Reading a minibinder interface, one variant at a time

The target is an alkyl sulfatase dimerisation domain-containing protein from the PVC group, possibly a single domain of it: MEPLAPSESGPGAVAEIFTEASRDRMTAARKALAYLQAQSEPQTLIDAARRLVFLKGDDPHDYKFSSAVLEDYYHVSPAWRDRYLAASLFLLPGAGDRDNDLVKRARAAFQA

The starting binder has 68 residues: MRMRERLREFLNALAELLEEVEEEVDFMIRMFDAFSDSSDEDDSEDSLYDALFGMLRGFVLYVLNREQ

The two are predicted to dock like this:
């Protein structure tokens, strides 16, 4: 699979990746791969993924599997870890996915 | 069922991204499909997919750490 450079850079690229994840998961994975290969520190992408799991997760496996793959990134050899994390987008929510029920209630309560 | 599809897609993505270990991942895909097809019930919730994910995770970490 070939990496695909995101249109944005830095934090904008991470937002683009997770927006794409709700539209074309394979393209999002290719963008994630290109992003990770250009960066030495994956933390911005991992932090964004954890936030989305909080906002979109509604099943114990959403949390359990996402937590495992995001932690496992640090346990995979350097030769493979970027590709592993890119593939892990298939277990992560996208920015366009539905908010879970608790988040929907909280958002509704904050609207005046 | 939803979890079955998500794990299958993850395995497919691994096979496409990890070309040097594609045969090993394809083997795990075949095992996953065989176990999933042999059970008409979704293992009464999630216990089957918890076990499959655990075995998959252990296999992937083993393969992807011996390549250093």
């Amino acid at each position: 699979m070939e990496p695909l450079a995101p249109s944005e850079s830095g934090p904008g690229a991470v937002a683009e990746i997770f927006t794409e994840a709700s539209r074309d998961r394979m393209t999002a994975a290719r963008k994630a791969l290109a992003y990770l290969q250009a960066q030495s520190e994956p933390q911005t992408l991992i932090d964004a993924a954890r936030r989305l799991v909080f906002l979109k997760g509604d099943d114990p496996h959403d949390y359990k599997f996402s937590s495992a793959v995001l932690e496992d990134y640090y346990h995979v050899s350097p030769a493979w870890r970027d590709r592993y994390l890119a593939a892990s987008l298939f277990l992560l929510p996208g920015a366009g996915d539905r908010d879970n029920d608790l988040v929907k209630r909280a958002r509704a309560a904050f609207q005046a | 069922m939803r979890m079955r599809e998500r794990l299958r897609e993850f395995l497919n993505a691994l096979a496409e991204l990890l070309e040097e270990v594609e045969e090993e991942v394809d083997f795990m895909i075949r095992m996953f499909d065989a176990f999933s097809d042999s059970s008409d019930e979704d293992d009464s919730e999630d216990s089957l997919y918890d076990a499959l994910f655990g075995m998959l995770r252990g296999f992937v970490l083993y393969v992807l750490n011996r390549e250093q």

The site is mostly helical. The binder's first helix lies against target residues including Phe65, Tyr84, Ala87 and Phe90, while its third runs from the target's His61 past Asp72 to Trp80. Every structure and outcome here comes from a prediction model, with no binding measured. Each variant makes swaps in the parent, the best binder so far, and is compared with it.

What does R6K/G58R do to the starting binder? The calculation favors it strongly, and it becomes the parent. Lys6 keeps the salt bridge that Arg6 made with the target's Asp62 but gives up a hydrogen bond to the backbone of target Leu91. Position 58 has no steady contact before or after, while binder Phe53 gains the target's Val69. Neither swap can be credited alone.

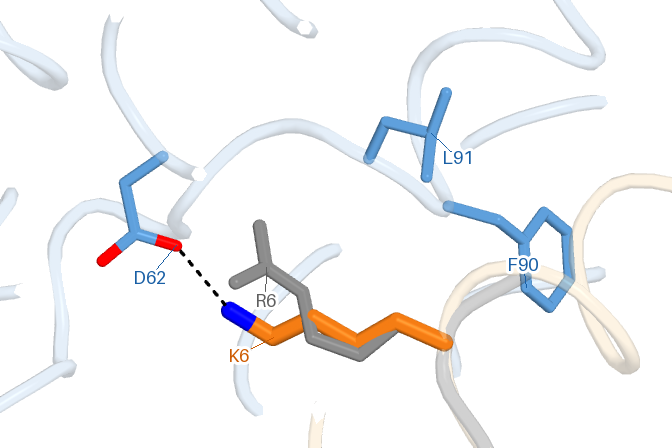
R6K near target Asp62, Phe90 and Leu91, with the old side chain gray, the new one orange and target residues blue. Throughout, dashed lines are the polar contacts of just the one model drawn; the text follows the consensus of the predictions, so the two can differ.

How does A13M, in the first helix, fare? It ranks far worse. Ala13 sits against the target's Ala87 and Phe90, and with methionine there the model cannot place the binder reliably. The space probably suits only a small side chain.

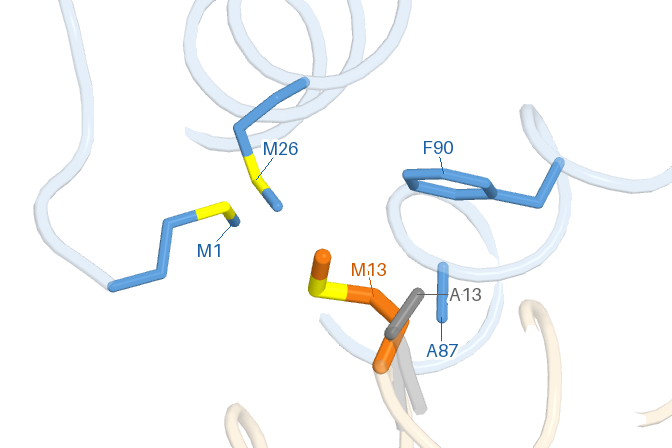
A13M with target Met1, Met26, Ala87 and Phe90.

What about E16Y/D46L? Predicted binding is much weaker, and the pose becomes uncertain. In the parent, Glu16 touches the target's Met1 and Met26, and Asp46 lies against its His61. Both swaps replace an acid with a more hydrophobic group, and either could be responsible.

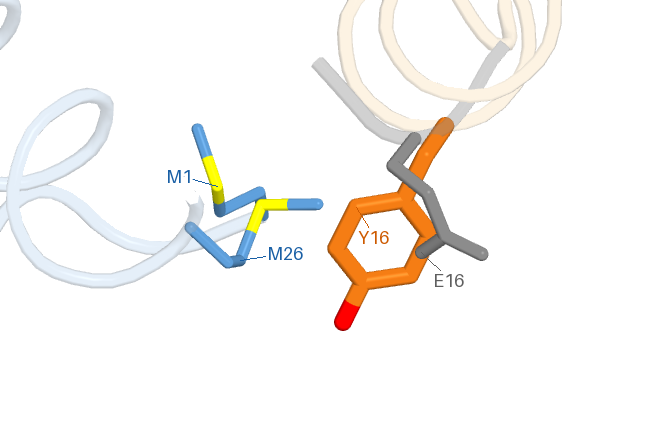
E16Y beside target Met1 and Met26.

Does E9I alone change the picture? It is strongly disfavored. Glu9 rests on the target's Phe90, which might seem a natural partner for isoleucine, yet no dependable pose emerges. Losing the charge or adding a branched side chain to the helix may matter.

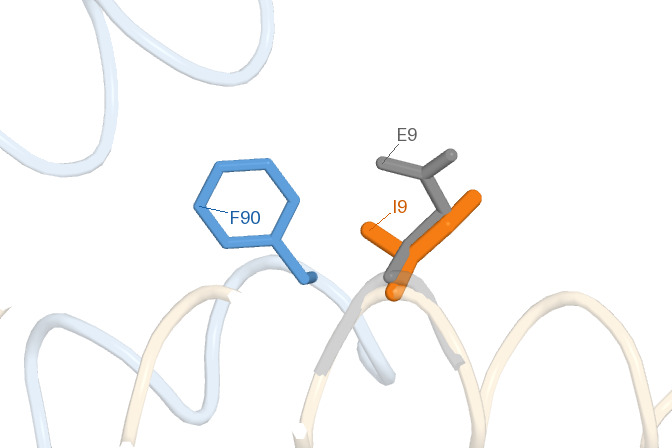
E9I next to target Phe90.

What happens with L17F? This variant ranks better and is the new parent. Leu17 touched the target's Met1, Ala86 and Ala87; Phe17 keeps these and extends to Met26, Ala29, Arg30 and Leu33. The ring appears to fill a largely nonpolar pocket that leucine only entered. Elsewhere, binder Leu14 gains target Tyr84, and Glu9 eases away from target Phe90.

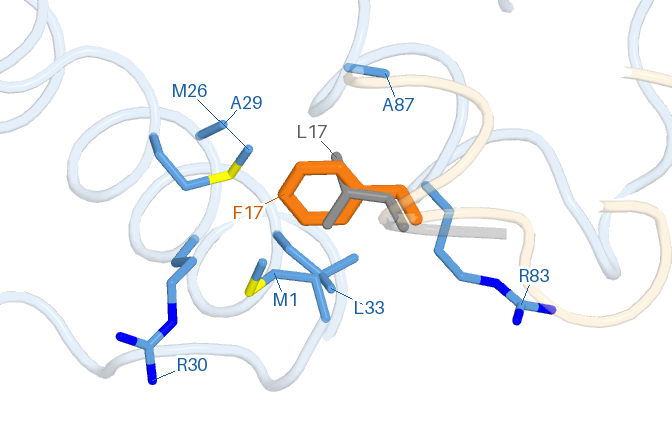
L17F among target Met1, Met26, Ala29, Arg30, Leu33, Arg83 and Ala87.

And S36A/Y49L/L56I, across the second and third helices? Predicted binding is stronger, so these swaps are carried forward. Tyr49 only grazed the target's Phe65, whereas Leu49 nestles against it and His61. Binder Phe10 also picks up target Val69. Positions 36 and 56 make no steady target contact but could influence the fold, so leucine's better fit is only one possible explanation.

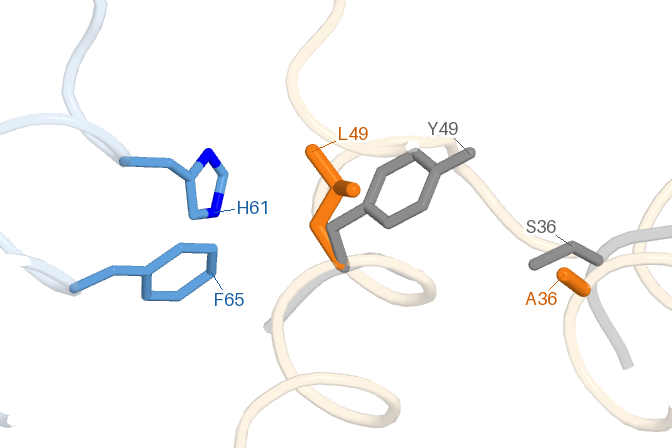
Y49L and S36A, with target His61 and Phe65.

Where does L14E/F17Y/D50F land? It falls far below the parent, with no trustworthy placement. It puts a charge where Leu14 met the target's Tyr84 and Ala87, adds a hydroxyl to the ring at 17, and removes Asp50's hydrogen bond to target His61 and salt bridge to Lys64. Any of these could hurt.

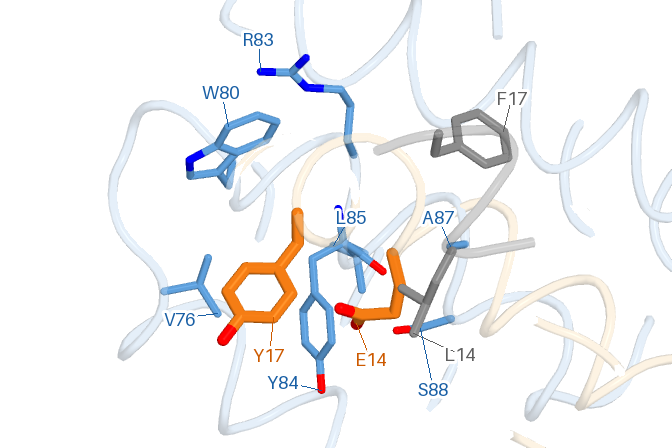
F17Y and L14E laid onto the parent's pose, near target residues including Trp80, Arg83, Tyr84 and Ala87.

How does the calculation judge L18V/D46E/F53S? It disfavors the variant heavily. Val18 still meets the target's Trp80, and Glu46 its His61. Ser53, however, keeps only Phe65 from the target patch of Phe65, Ala68 and Val69 that Phe53 covered. Binder Phe10 and Val21 lose target Val69 and Trp80, respectively. The missing ring is the likeliest cause, though it is not isolated.

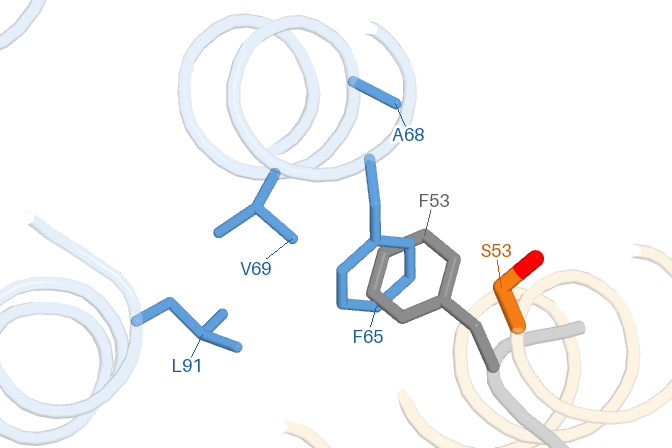
F53S with target Phe65, Ala68, Val69 and Leu91.

What follows from F10M? Predicted binding weakens greatly, and the model no longer settles on a pose. Phe10 sits among the target's Val69, Tyr84, Ala87, Ser88 and Leu91. Methionine is also hydrophobic, so this hollow seems to need the breadth and rigidity of a ring.

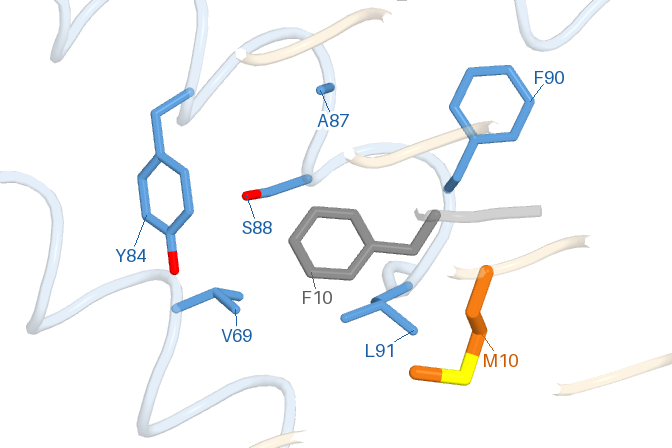
F10M laid onto the parent's pose, amid target Val69, Tyr84, Ala87, Ser88, Phe90 and Leu91.

What does E9G bring? It ranks worse. Glu9 and Gly9 both just brush the target's Phe90, and binder Phe17 and Leu18 even gain contact with target Arg83, so contacts do not explain the drop. Like isoleucine, glycine removes a charge and suits a helix less well than glutamate.

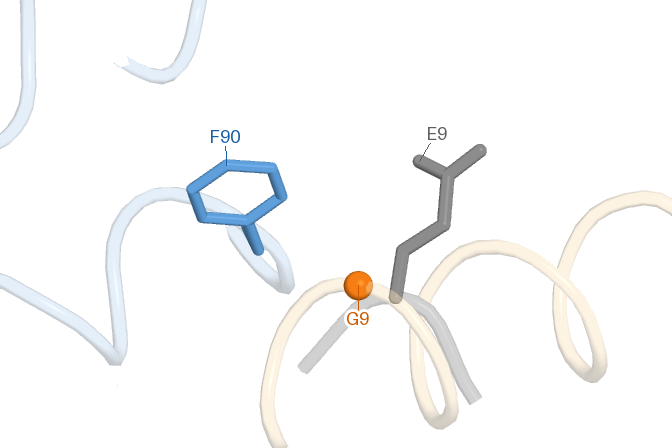
E9G beside target Phe90.

How does E67R, near the binder's end, compare? The calculation disfavors it by a wide margin. Glu67 had no steady partner, while Arg67 lies against the target's Trp80 and hydrogen-bonds to it through backbone, and binder Glu9 regains target Phe90. These added contacts leave the loss unexplained.

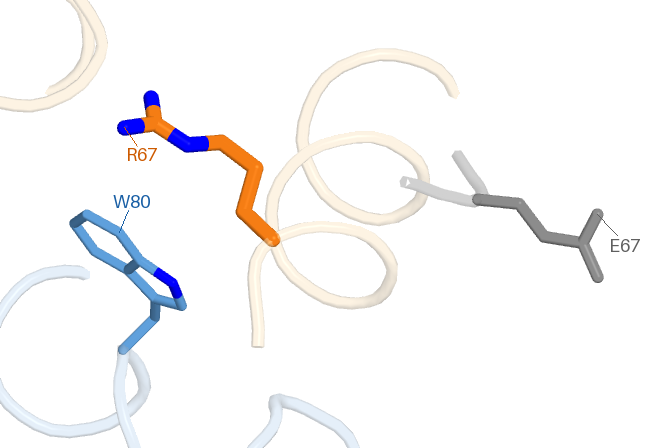
E67R at target Trp80, with the old binder laid onto the new pose.

What comes of M3L/E20V? The pair ranks far worse, leaving the binding mode unresolved. Met3 lay across the target's His61, Asp62 and Phe65, and Glu20 touched its Trp80 and paired with Arg83. Leucine has less reach than methionine and valine cannot form a salt bridge, so both are suspects.

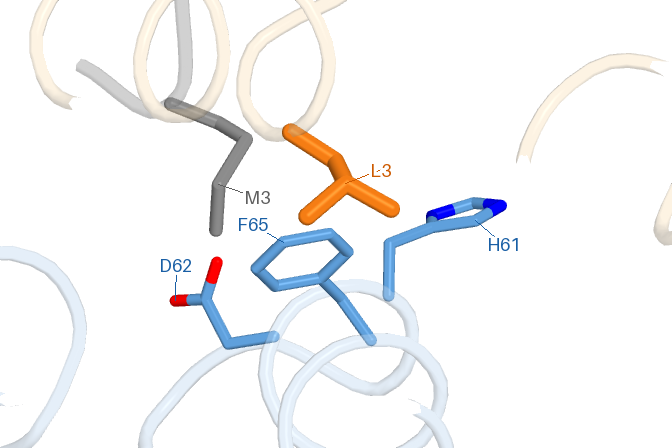
M3L with target His61, Asp62 and Phe65.

And F10R/D50G/F53P? Predicted binding is far weaker, with no reliable complex. Arginine brings charge to Phe10's largely nonpolar hollow, glycine erases Asp50's links to the target's His61 and Lys64, and proline replaces the Phe53 ring with a helix breaker. Their effects cannot be separated.

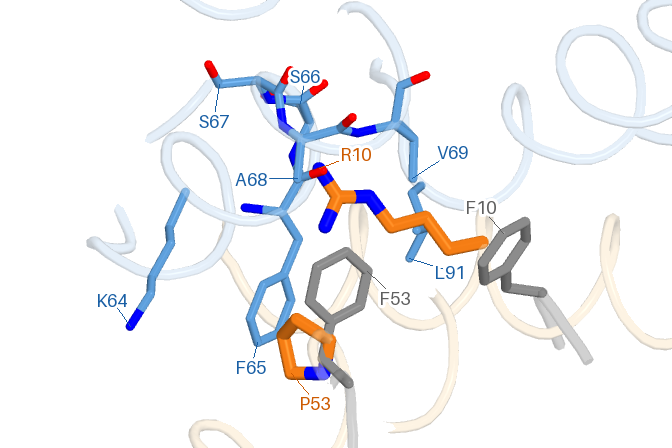
F10R and F53P laid onto the parent's pose, near target residues including Phe65, Ala68, Val69 and Leu91.

What is the verdict on S44E/F53I? It is sharply disfavored. Loop position 44 has no steady target contact either way. Ile53 keeps the target's Phe65 and gains His61 but loses Ala68 and Val69. Its neighbors rearrange: binder Phe10 and Ile56 gain target Phe65, Leu49 loses it, and Phe10 leaves target Val69. Hydrophobicity alone may not be enough at 53.

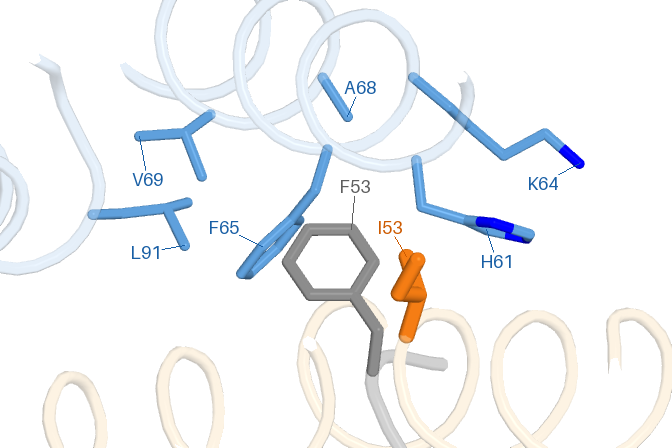
F53I with target His61, Lys64, Phe65, Ala68, Val69 and Leu91.

How about F53Y/R57I, both in the third helix? This ranks much worse than the parent. Tyr53 retains the target's Phe65 and Ala68 but not Val69. Ile57 loses Arg57's salt bridge with target Asp72 and only skims that residue and Tyr84. The added hydroxyl, the lost charge pair or both may be costly.

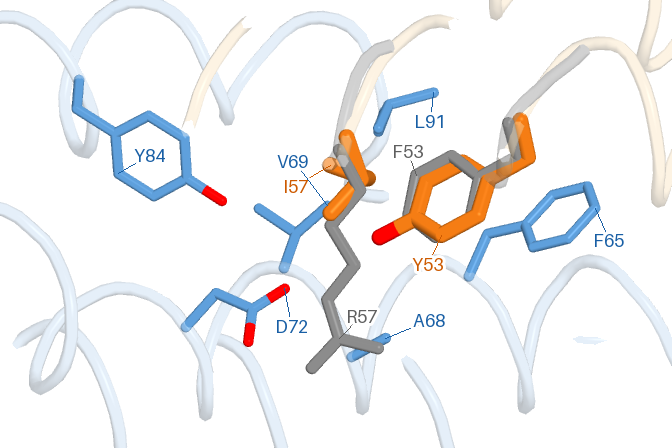
F53Y and R57I with target Phe65, Ala68, Val69, Asp72, Tyr84 and Leu91.

What happens under K6N/L18V/D46V? Predicted binding drops steeply, and the binder's position is uncertain. In the parent, Lys6 pairs with the target's Asp62, Leu18 touches its Trp80 and Asp46 its His61. Asparagine cannot supply the salt bridge, but this variant does not single it out.

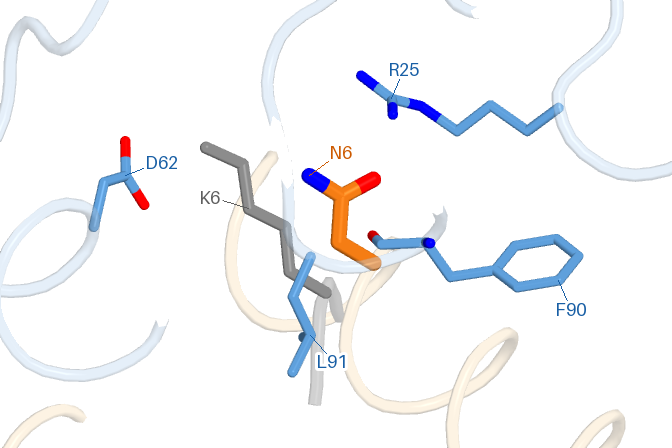
K6N near target Arg25, Asp62, Phe90 and Leu91.

Where does E9M/F17Q/F53V rank? It comes out far worse, without a credible pose. Glu9 only brushed the target's Phe90, but the other swaps remove major packing: polar glutamine replaces the ring near target Met26 and Leu33, and small valine replaces the one over target Phe65 and Val69. Those losses plausibly contribute.

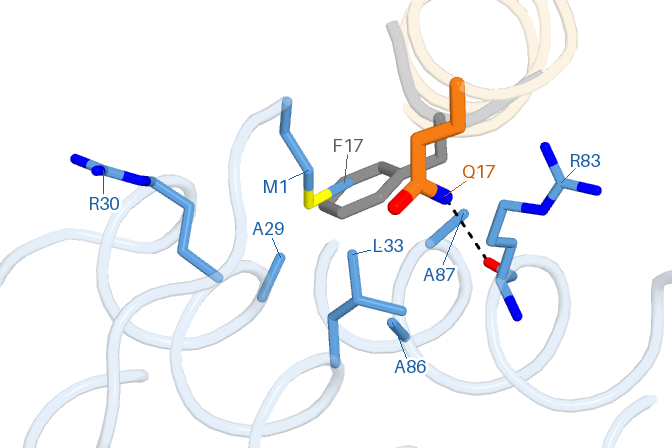
F17Q among target Met1, Ala29, Arg30, Leu33, Arg83, Ala86 and Ala87.

What does M3Q/E16K/E20R do? The calculation strongly disfavors it and cannot dock it with confidence. Gln3 is more polar than the methionine that lay on the target's Phe65. The other swaps reverse charges, at 16 beside target Met1 and Met26, and at 20, where arginine could repel target Arg83, the former salt-bridge partner.

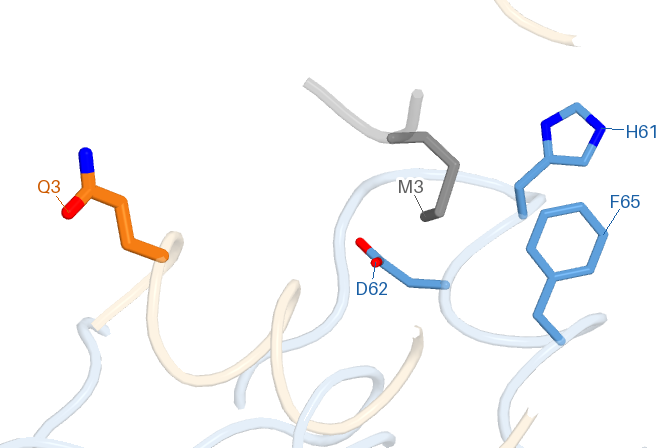
M3Q laid onto the parent's pose, beside target His61, Asp62 and Phe65.

What about K6N by itself? Predicted binding is much weaker, and no firm pose remains. This swap is therefore enough to sink the variant. Arginine and lysine both paired with the target's Asp62, so short, neutral asparagine probably lacks the necessary charge and reach.

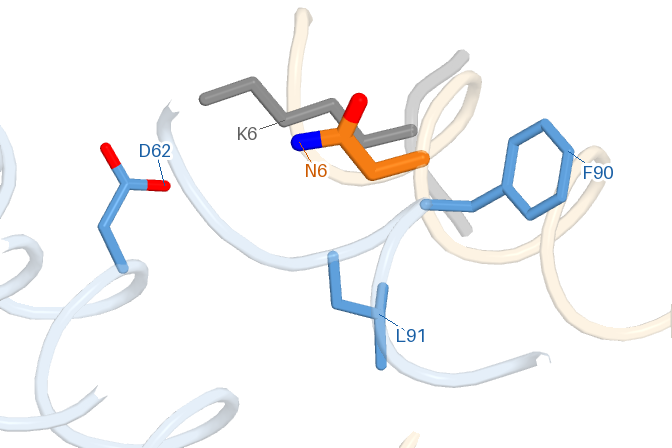
K6N with target Asp62, Phe90 and Leu91.

The best design overall carries R6K/L17F/S36A/Y49L/L56I/G58R. It ranks far better than the start, with a confidently predicted interface: MRMREKLREFLNALAEFLEEVEEEVDFMIRMFDAFADSSDEDDSEDSLLDALFGMIRRFVLYVLNREQ

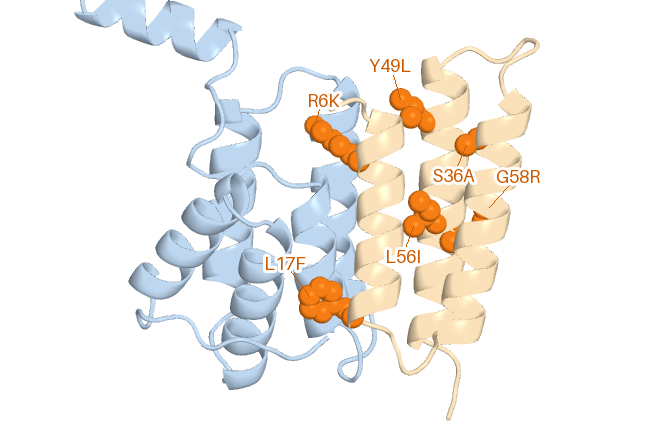
The final complex, with the target pale blue, the binder pale orange and side chains that differ from the start as orange spheres.

For this target, the predictions favor a hydrophobic center built on phenylalanines. Binder Phe10 fills the hollow by target Tyr84 and Leu91, Phe17 the pocket by target Met26 and Leu33, and Phe53 covers target Phe65, Ala68 and Val69. Single swaps support the first two, while the case for Phe53 rests on combined swaps. Binder position 13 is best kept small, and leucine at 49 appears to suit the target's His61 and Phe65.

Around that center, the predictions favor a long, positive side chain at binder position 6, facing target Asp62. The best design also pairs its Glu20, Asp50 and Arg57 with target Arg83, Lys64 and Asp72, though none was changed alone. The calculation argues against bulk at 13, losing the rings or the charge at 6, and replacing Glu9 with isoleucine or glycine. It also disfavors arginine at 67, a reminder that an extra contact need not strengthen predicted binding.